Substitutions in an antibody Fv against a Flavobacteriales protein-tyrosine-phosphatase

Target, the protein-tyrosine-phosphatase (its residues carry no prefix): MTTKVLMVCLGNICRSPIAEGIMCKLTNDQDFIIDSAGTANYHIGTAPDYRSIAIAALHDIDISGQKARQLTPADIDAFDHILVMDEENLSNAIAMCASEKHRDKISLITAASEVDTPYIPDPYYGEDDGFARVYELLHDCCKSWLKKYTK

Starting Fv (heavy chain H:, light chain L:, each numbered sequentially): VH: EVQLVESGGGLVQPGGSLRLSCVASGFTKNVPFMNWVRQAPGKGLEWLSYIFNDEVSTYYADSVKGRFTISRDNAKNSMYLQMNSLRAEDTAVYYCVRTLLLKTDSLPSVILDSWGQGTLVTVSS VL: DIVMTQSPLSLPVTPGEPASISCRSSQSLENREPRYVDWYLQKPGQSPQLLIYLTSNRFSGVPDRFSGSGSGTDFTLKISRVEAEDVGVYYCMQRGPGFTFGQGTRLEIK

Predicted starting complex, target first:
């Protein structure tokens, strides 16, 4: 049985593409279908941010073939787990839910981990945390989620 | 054509400090990583640190973590290495090295494509 | 940290003969699994130059007598016929989270 996991951030160009790439590598694309989407429509059809592509490439992960897309209510039906990056993503994803079953699929990616931050910061504008920190957080969160899920 | 010029090397006592500079020609903000790599006399290459083009993402080798601080100013096409608590084993030629994101039909790769001529740091009593 | 171990450390070769250099990574971790190595050559008095990236891809301008192979933790650089201009120190390298060089293999003409 294949488990479908959707990684969600705001624009689907910085955070969720890295998370998708990490999950694909950690699962070796076995028993999982991994995808990503954004809560906004700012960047639909574009490749991930060049900075995200470069950070992933440092770790031998190819995200360059991804294209940004907007999260839809159909995604919430189709996916088993929807992992969001921050509270704004969480709120927007919950607002699309029609039922408690839908809401139960949605969680912060940080929830299964021991990272000392409640969310994955957005590195797009370079105001607080950078792309390397975002990668490290996402890697730790993806590992923790997979470990908890497979117990 | 990219050129990297290091400066700031010299003789310093153990426990001392030194600040290295690197000026790059070309499009520094499009360069994903800038690096410091050193080579002790007669020894191999040792990568020390990178700073990403966001000017805040850094990573350090264990040998220098806590003692060295890398920084980058994209507006000035410059990178710096603040070296504190210097030890005799830090004696080396220090190279400024940039990366290139090489795209192919398979996997994009980050390579160390341009190296400066190096600046010598000698830590001795 | 990843440790890259090269063998041999010194490689005297007769011109026209083949040469082979091995590189072993200390780890293949699931979260930072090293799946690729790059190879660099530092000729006497020069800065290092890229030869091979992603284990087996020759960089632009690199002669086809250079080839790379390997997987997992074991990687090899081969020179089919050594020429005088190939003298120098060869380094394997892995990336992630930083960059890690092997200790180098000095190739010399006998």
């Amino acid at each position: 049985m294949t488990t479908k996991v959707l990684m969600v951030c705001l624009g689907n160009i910085c955070r969720s593409p890295i998370a998708e790439g990490i999950m694909c590598k950690l699962t070796n694309d076995q028993d999982f279908i991994i995808d990503s989407a954004g809560t906004a429509n700012y960047h639909i059809g574009t490749a991930p941010d060049y900075r995200s592509i470069a950070i992933a490439a440092l770790h031998d992960i190819d995200i360059s073939g991804q294209k940004a897309r907007q999260l839809t209510p159909a995604d919430i039906d189709a996916f088993d787990h929807i992992l969001v990056m921050d509270e704004e993503n969480l709120s927007n994803a919950i607002a699309m839910c029609a039922s408690e079953k839908h809401r139960d699929k949605i969680s912060l990616i940080t929830a299964a981990s021991e990272v000392d931050t409640p969310y994955i910061p957005d590195p797009y504008y370079g105001e607080d945390d950078g792309f390397a920190r975002v990668y490290e957080l996402l890697h730790d969160c993806c590992k923790s989620w997979l470990k908890k899920y497979t117990k | 054509e990219v050129q990297l010029v290091e400066s700031g090397g010299g003789l310093v006592q153990p426990g001392g400090s030194l600040r290295l500079s690197c000026v790059a020609s070309g499009f520094t903000k499009n360069v994903p990583f800038m690096n410091w790599v050193r080579q002790a006399p007669g020894k191999g290459l040792e990568w020390l640190s990178y700073i990403f083009n966001d000017e805040v993402s850094t990573y350090y080798a264990d040998s220098v973590k806590g003692r060295f601080t890398i920084s980058r100013d994209n507006a000035k096409n410059s990178m710096y290495l603040q070296m504190n608590s210097l030890r005799a084993e830090d004696t080396a030629v220090y190279y400024c090295v940039r990366t290139l994101l090489l795209k192919t039909d398979s996997l994009p790769s980050v390579i160390l494509d341009s190296w400066g001529q190096g600046t010598l740091v000698t830590v001795s009593s | 940290d990843i440790v890259m171990t090269q063998s041999p450390l010194s490689l005297p070769v007769t011109p026209g003969e083949p040469a082979s250099i091995s590189c072993r990574s200390s780890q293949s971790l699931e979260n930072r699994e090293p799946r690729y190595v790059d190879w660099y050559l530092q000729k006497p008095g020069q800065s290092p130059q890229l030869l091979i990236y992603l284990t087996s891809n020759r960089f632009s301008g690199v002669p086809d007598r250079f080839s790379g192979s390997g997987s997992g933790t074991d990687f090899t650089l081969k020179i089919s016929r050594v020429e005088a201009e190939d003298v120098g120190v060869y380094y394997c390298m892995q990336r992630g989270p930083g960059f890690t060089f092997g200790q180098g293999t000095r190739l010399e003409i006998k």

Every structure and every effect on binding described here was computed, and none was measured.

1. As a result of H:L101F + L:N31G + L:P97N, much of the predicted affinity was lost, and the starting Fv remained the parent sequence. H:Leu101 in CDR-H3 had packed against helical Tyr50 and Ala54, while in the light chain L:Pro97 only grazed Leu58 and His59 and L:Asn31 had no lasting partner. The candidate could not be placed reliably, so no single substitution could be blamed.

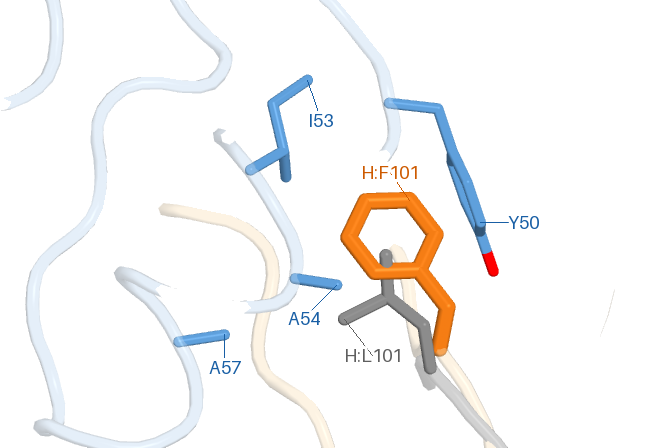
H:L101F overlaid on the parent pose near Tyr50, Ile53, Ala54 and Ala57, with the old side chain gray, the new one orange and target residues blue. Here and below, any dashes link polar atoms that lie close in one sampled model; the text follows the consensus of the predictions, so the two can differ.

2. H:P32H + H:S57F + L:Y36R was called far worse for predicted binding and was dropped. H:Pro32 had rested on Ala54 and L:Tyr36 on Asp60, and H:Ser57 in CDR-H2 had hydrogen-bonded to the backbone of Phe131 and Ala132. Phenylalanine is bulky and lacks that hydroxyl, a possible cost, although no dependable pose emerged to show it.

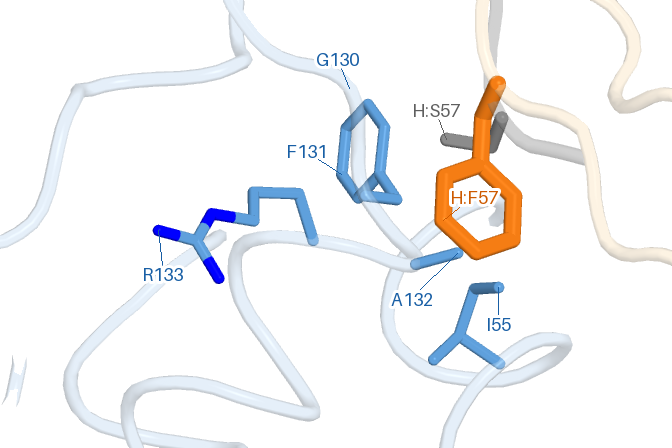
H:S57F overlaid on the parent pose near Ile55, Phe131, Ala132 and Arg133.

3. What H:S57T + L:E30P + L:R95K did was sharply reduce predicted binding, leaving the parent sequence in place. Threonine kept the hydroxyl of H:Ser57, and lysine kept the charge with which L:Arg95 had paired with Asp60. Proline, however, removed the carboxylate that had bridged L:Glu30 to Lys143 and may have strained CDR-L1. With the placement uncertain, that remained only a suspicion.

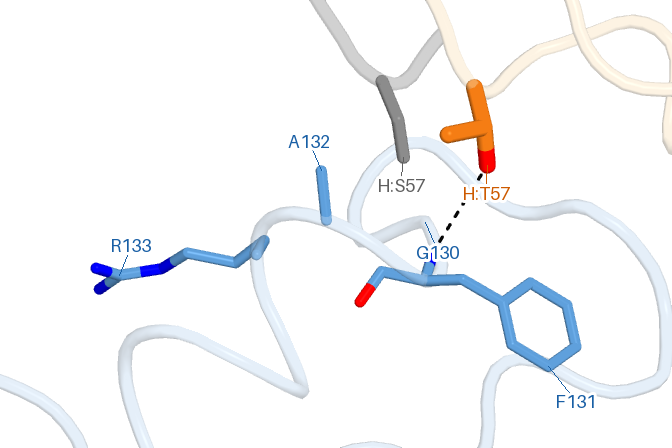
H:S57T beside Gly130, Phe131, Ala132 and Arg133.

4. When we introduced H:N30D + H:V56T + L:Y36R + L:P97N, we saw tighter predicted binding, and this candidate became the parent sequence. Where proline had offered no hydrogen-bond donor, L:Asn97 in CDR-L3 bonded to His59 and Glu136 and packed against Ala132 and Glu136, making it the likeliest contributor. L:Arg36 kept the contact with acidic Asp60, H:Thr56 skimmed the Tyr125–Asp128 stretch, and H:Asp30 had no regular partner. Elsewhere, H:Pro108 reached Ala57 and L:Glu33 reached His139. Both light-chain substitutions had appeared in unsuccessful candidates, so neither was harmful in every setting.

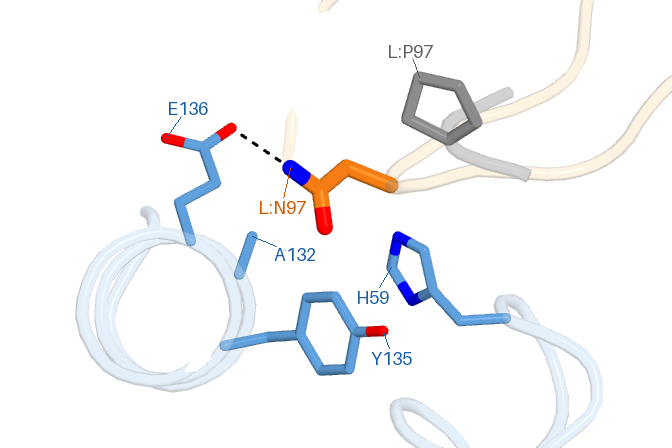
L:P97N with His59, Ala132, Tyr135 and Glu136.

5. With H:S57V + H:L107I + L:P34R + L:R95I, predicted affinity fell steeply, and the candidate was discarded without a trustworthy pose. H:Ser57 and L:Pro34 had been only marginal contacts in this parent, and H:Leu107 had leaned on Asp60. L:Arg95 had both packed against Leu58 and formed a salt bridge with Asp60. Isoleucine could supply no charge, which plausibly mattered.

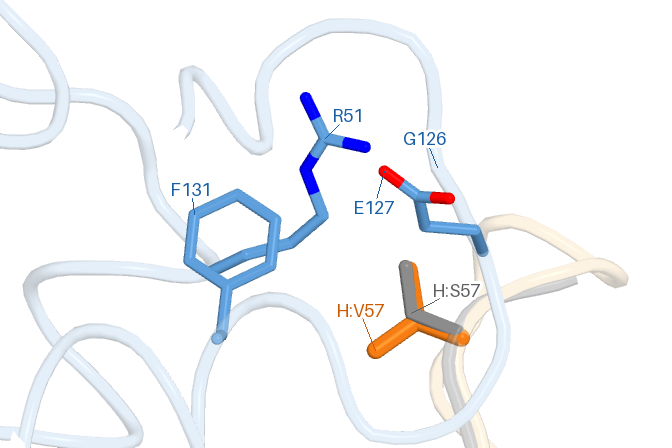
H:S57V overlaid on the parent pose near Arg51, Gly126, Glu127 and Phe131.

6. For H:T58R + L:R35Y + L:R95F, the computed call was far worse, and the parent sequence stood. The Fv shifted on the target, with L:Phe95 lying against Tyr50 and Ile53 instead of Leu58 and Asp60. H:Arg58 lost the hydrogen bonds threonine had made to Asp128 and Asp129, L:Tyr35 found no partner, and L:Glu33 let go of Leu26 and His139. The charge at L:95 may have helped to hold the Fv in register.

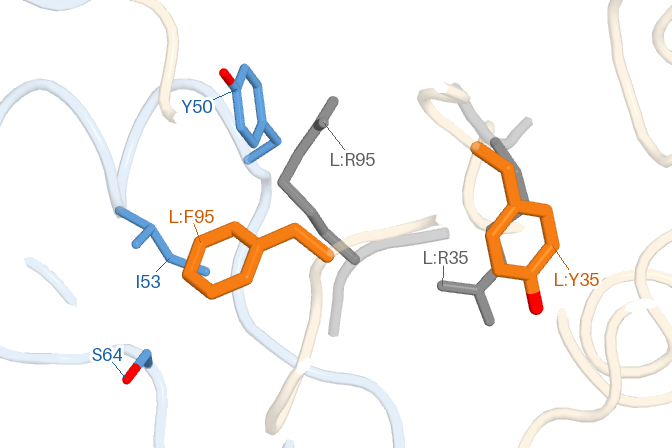
L:R95F and L:R35Y near Tyr50, Ile53 and Ser64, with the parent overlaid on the new pose.

7. The effect of H:D54P + L:L54Y + L:F99I was to cut predicted binding severely, so none was kept. H:Asp54 in CDR-H2 had formed a salt bridge with Arg51, L:Phe99 in CDR-L3 had packed against Leu58, and L:Leu54 had just brushed Asp60. Losing a charge pair and an aromatic contact together could account for this, but the complex was too uncertain to tell.

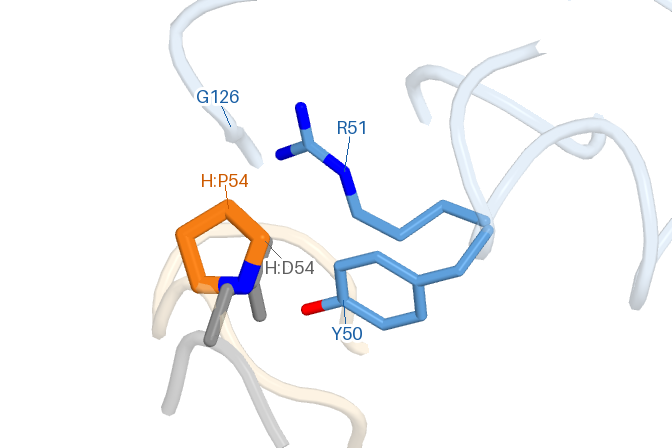
H:D54P overlaid on the parent pose near Tyr50, Arg51 and Gly126.

8. On introducing H:P108L + L:L29S + L:F59Y, we saw predicted binding tighten, and all were carried into the new parent sequence. H:Leu108 in CDR-H3 packed against Ala57 and Asp62, as proline had, and neither light-chain position engaged the target. L:Gly96 gained a backbone hydrogen bond with Leu58, while H:Leu107 loosened from Asp60 and L:Asn97 from Ala132. Leucine may have fitted the surface better, but the contacts did not clearly explain the gain.

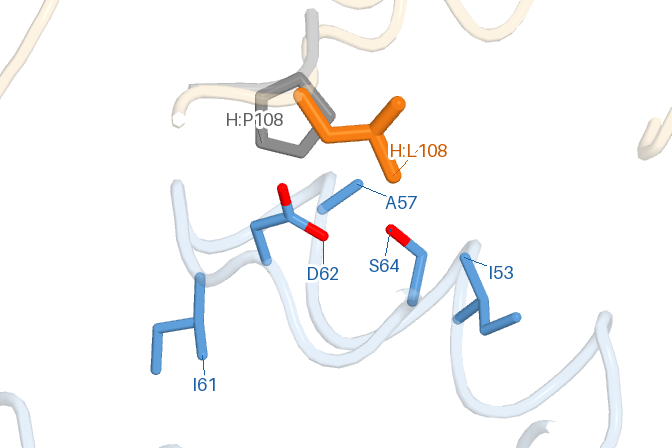
H:P108L with Ile53, Ala57, Asp62 and Ser64.

9. Following H:F33L + H:F52K + L:G96Q, predicted affinity dropped a long way, and the parent sequence was retained. H:Phe33 had covered Ala54 and Leu58, and H:Phe52 had covered Arg51, Ala54 and Ile55, together shielding the helix's hydrophobic face. Lysine would bring a positive charge to that face, next to Arg51, and glutamine might disturb the backbone bond from L:Gly96 to Leu58. No reliable pose was available to check either idea.

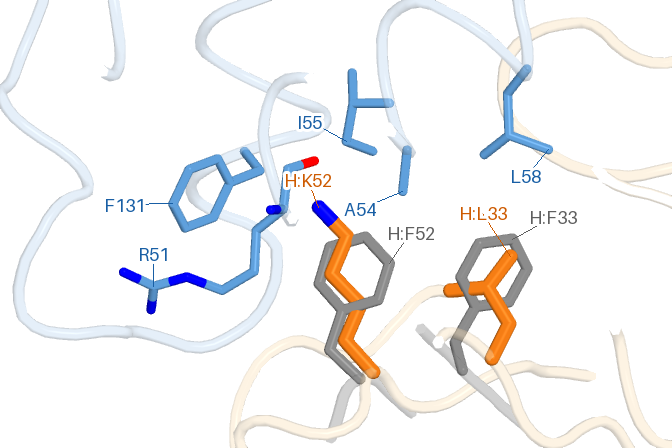
H:F52K and H:F33L overlaid on the parent pose near Arg51, Ala54, Ile55, Leu58 and Phe131.

10. H:T58G + H:L101V + L:E33H drew a call of worse predicted binding and was set aside. L:Glu33 in CDR-L1 had packed against Lys25, Leu26 and His139 and hydrogen-bonded to His139, whereas histidine kept only Lys25. H:Gly58 lost the backbone bond with Asp128, perhaps through added flexibility, and the shorter H:Val101 gave up a faint contact with the helix. Each position gave something up, and the cost could not be apportioned.

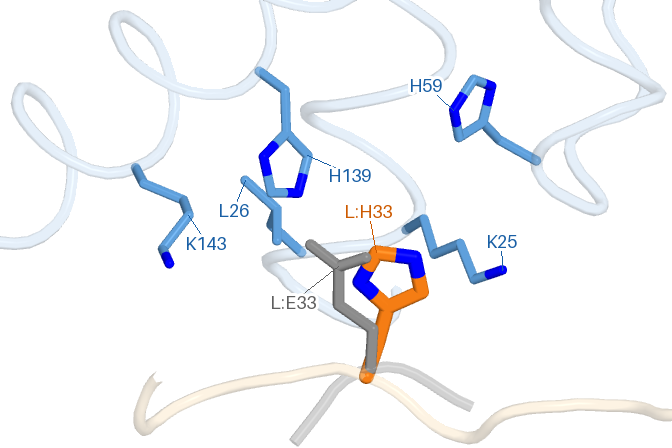
L:E33H with Lys25, Leu26, His59, His139 and Lys143.

11. What H:K29S + H:P32L + H:L108T + L:P34K did was reduce predicted binding, so the parent sequence was unchanged. H:Thr108 hydrogen-bonded to Asp62 and Ser64 but left Ala57, and H:Lys65 gained a salt bridge with Asp129. L:Lys34 lost proline's contact with Lys25, possibly through charge repulsion, and L:Glu33 slipped off Leu26. H:Leu32 stayed on Tyr50, and H:Ser29 remained free of the target. The new polar bonds apparently did not repay the lost packing.

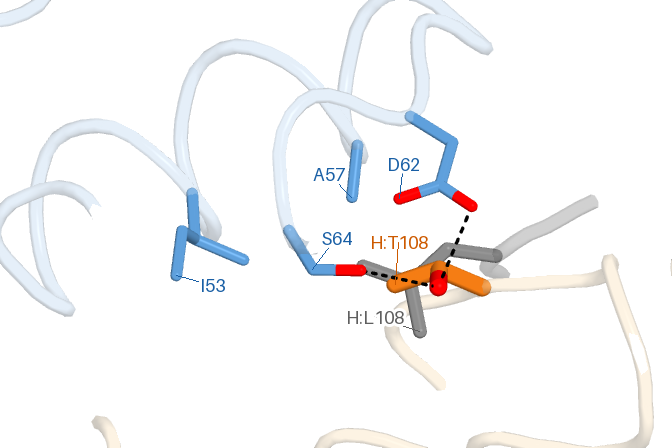
H:L108T with Ile53, Ala57, Asp62 and Ser64.

12. When we introduced H:F52L + H:S57T + L:R35S, predicted binding held about steady, and the candidate was not adopted. H:Leu52 kept Arg51 and Ala54 but no longer reached Ile55, while the other substitutions fell at marginal contacts. The H:Asp54 salt bridge to Arg51 disappeared, as did the hydrogen bonds from L:Gly96 to Leu58 and L:Asn97 to His59. New contacts with Asp60, from H:Ser109 and L:Leu54, may have compensated.

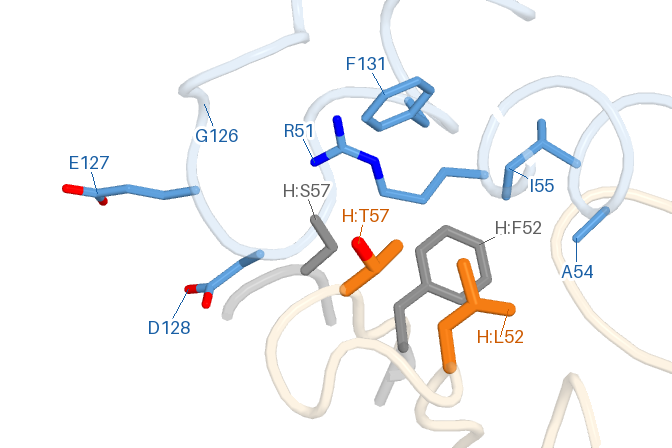
H:F52L and H:S57T with Arg51, Ala54, Ile55, Asp128 and Phe131.

13. As a result of H:F52M + H:D54N + L:E33T + L:R95M, predicted affinity suffered a large loss, and the candidate, which had no well-defined pose, was rejected. Methionine replaced the ring lying on Ala54 and Ile55, and the other substitutions neutralized the partners of Arg51, His139 and Asp60, respectively. Since leucine had been tolerated at H:52, the combined loss of charges seemed the likelier cause.

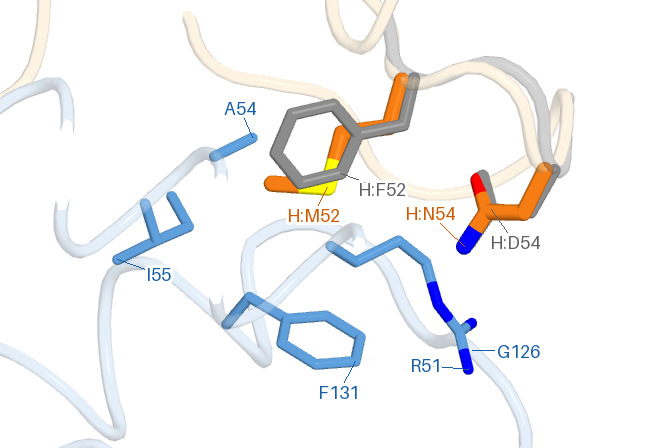
H:F52M and H:D54N overlaid on the parent pose near Arg51, Ala54, Ile55 and Phe131.

14. The call on H:P32V + H:F52W + H:N53S + H:T58S was weaker predicted binding, and the parent sequence stayed. H:Trp52 kept phenylalanine's partners, H:Ser58 kept the backbone bond with Asp128, and H:Ser53 hydrogen-bonded to Tyr50 where asparagine had packed. However, H:Val32 left Tyr50, and H:Phe33 lost Ala54. Either valine or the larger indole could have unsettled the packing of CDR-H1.

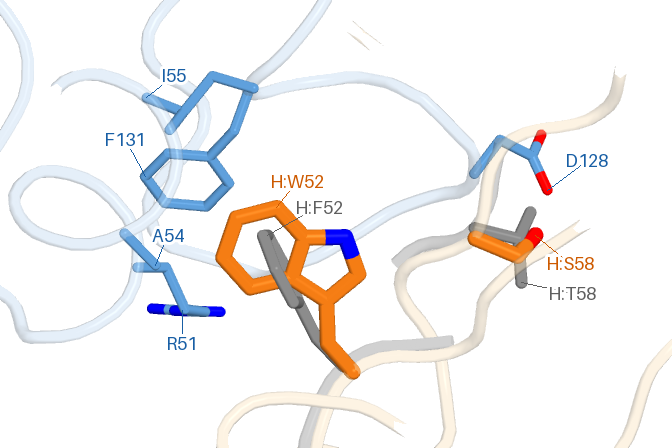
H:F52W and H:T58S with Arg51, Ala54, Ile55, Asp128 and Phe131.

15. What H:N53P + H:S57T + L:R95K did was boost predicted binding, making this the parent sequence. H:Pro53 packed against Tyr50 as asparagine had, H:Thr57 remained peripheral, and L:Lys95 preserved both the Leu58 contact and the Asp60 salt bridge. These nearly unchanged contacts did not explain the gain, though proline may have stiffened CDR-H2 favorably. H:S57T and L:R95K had also been in candidate 3, which pointed to L:E30P, or the different parent, as the problem there.

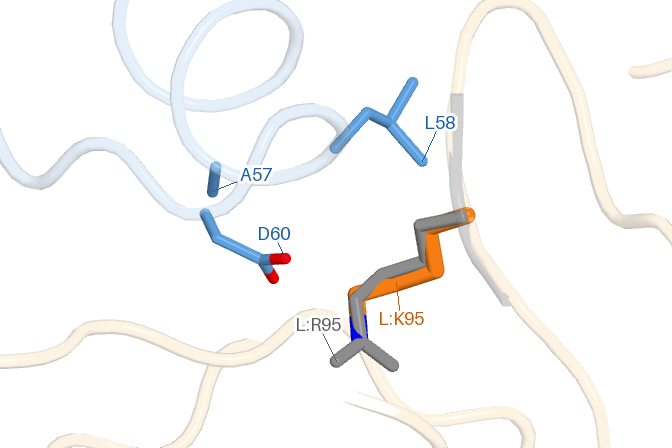
L:R95K with Ala57, Leu58 and Asp60.

16. With H:F33Y + H:L107Y + L:R36P + L:N97K introduced, we saw far looser predicted binding, and the parent sequence was kept. Tyrosine added a hydroxyl where H:Phe33 had met Ala54 and Leu58, and added bulk at the lightly engaged H:107. Proline removed the arginine lying on Asp60, and lysine replaced the amide bonded to Glu136. Although its charge might have suited Glu136, the candidate could not be placed with confidence, and the cause stayed unresolved.

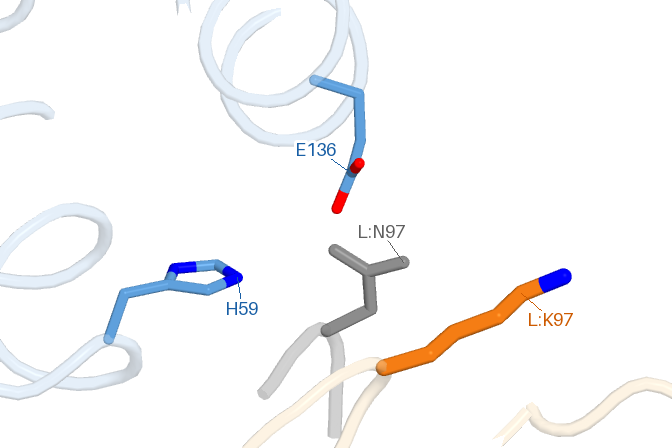
L:N97K overlaid on the parent pose near His59 and Glu136.

Candidate 15 was the best overall, combining its own substitutions with those of candidates 4 and 8. It had a confidently modelled interface and was predicted to bind far better than the starting Fv.

Final Fv: VH: EVQLVESGGGLVQPGGSLRLSCVASGFTKDVPFMNWVRQAPGKGLEWLSYIFPDETTTYYADSVKGRFTISRDNAKNSMYLQMNSLRAEDTAVYYCVRTLLLKTDSLLSVILDSWGQGTLVTVSS VL: DIVMTQSPLSLPVTPGEPASISCRSSQSSENREPRRVDWYLQKPGQSPQLLIYLTSNRYSGVPDRFSGSGSGTDFTLKISRVEAEDVGVYYCMQKGNGFTFGQGTRLEIK

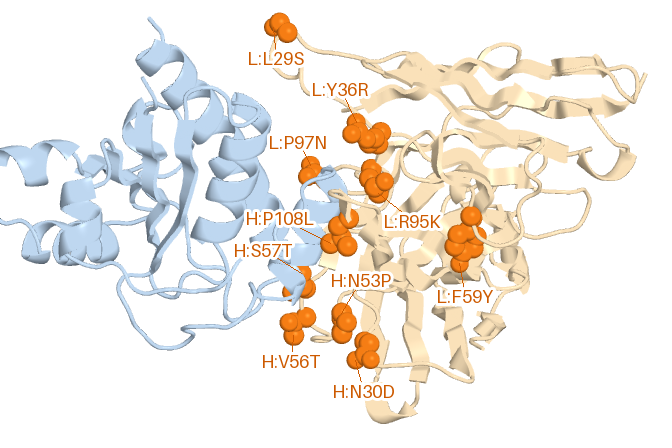
The final complex, with the target pale blue, the Fv pale orange and side chains that differ from the start as orange spheres.

The predictions favored a hydrophobic cover over the helical face bearing Ala54, Ile55, Ala57 and Leu58. H:Phe33, H:Phe52, H:Leu108, H:Val110 and L:Phe99 supplied it, with H:Pro53 against Tyr50. Leucine was tolerated at H:52, so a nonpolar side chain there seemed to matter more than a ring.

Around that core, they favored complementary charges: H:Asp54 for Arg51, lysine or arginine at L:95 for Asp60 with L:Arg36 alongside, and H:Lys103 for Asp62. Hydrogen bonds secured the edges, from L:Asn97 to Glu136, L:Glu33 to His139, and H:Thr56 and H:Thr58 to the backbone of Gly126 and Asp128.

The changes to avoid were an uncharged residue at L:95, loss of the acid at H:54 or L:33, and polar replacements in the hydrophobic cover. Each appeared only in candidates with weaker predicted binding, although always together with other substitutions.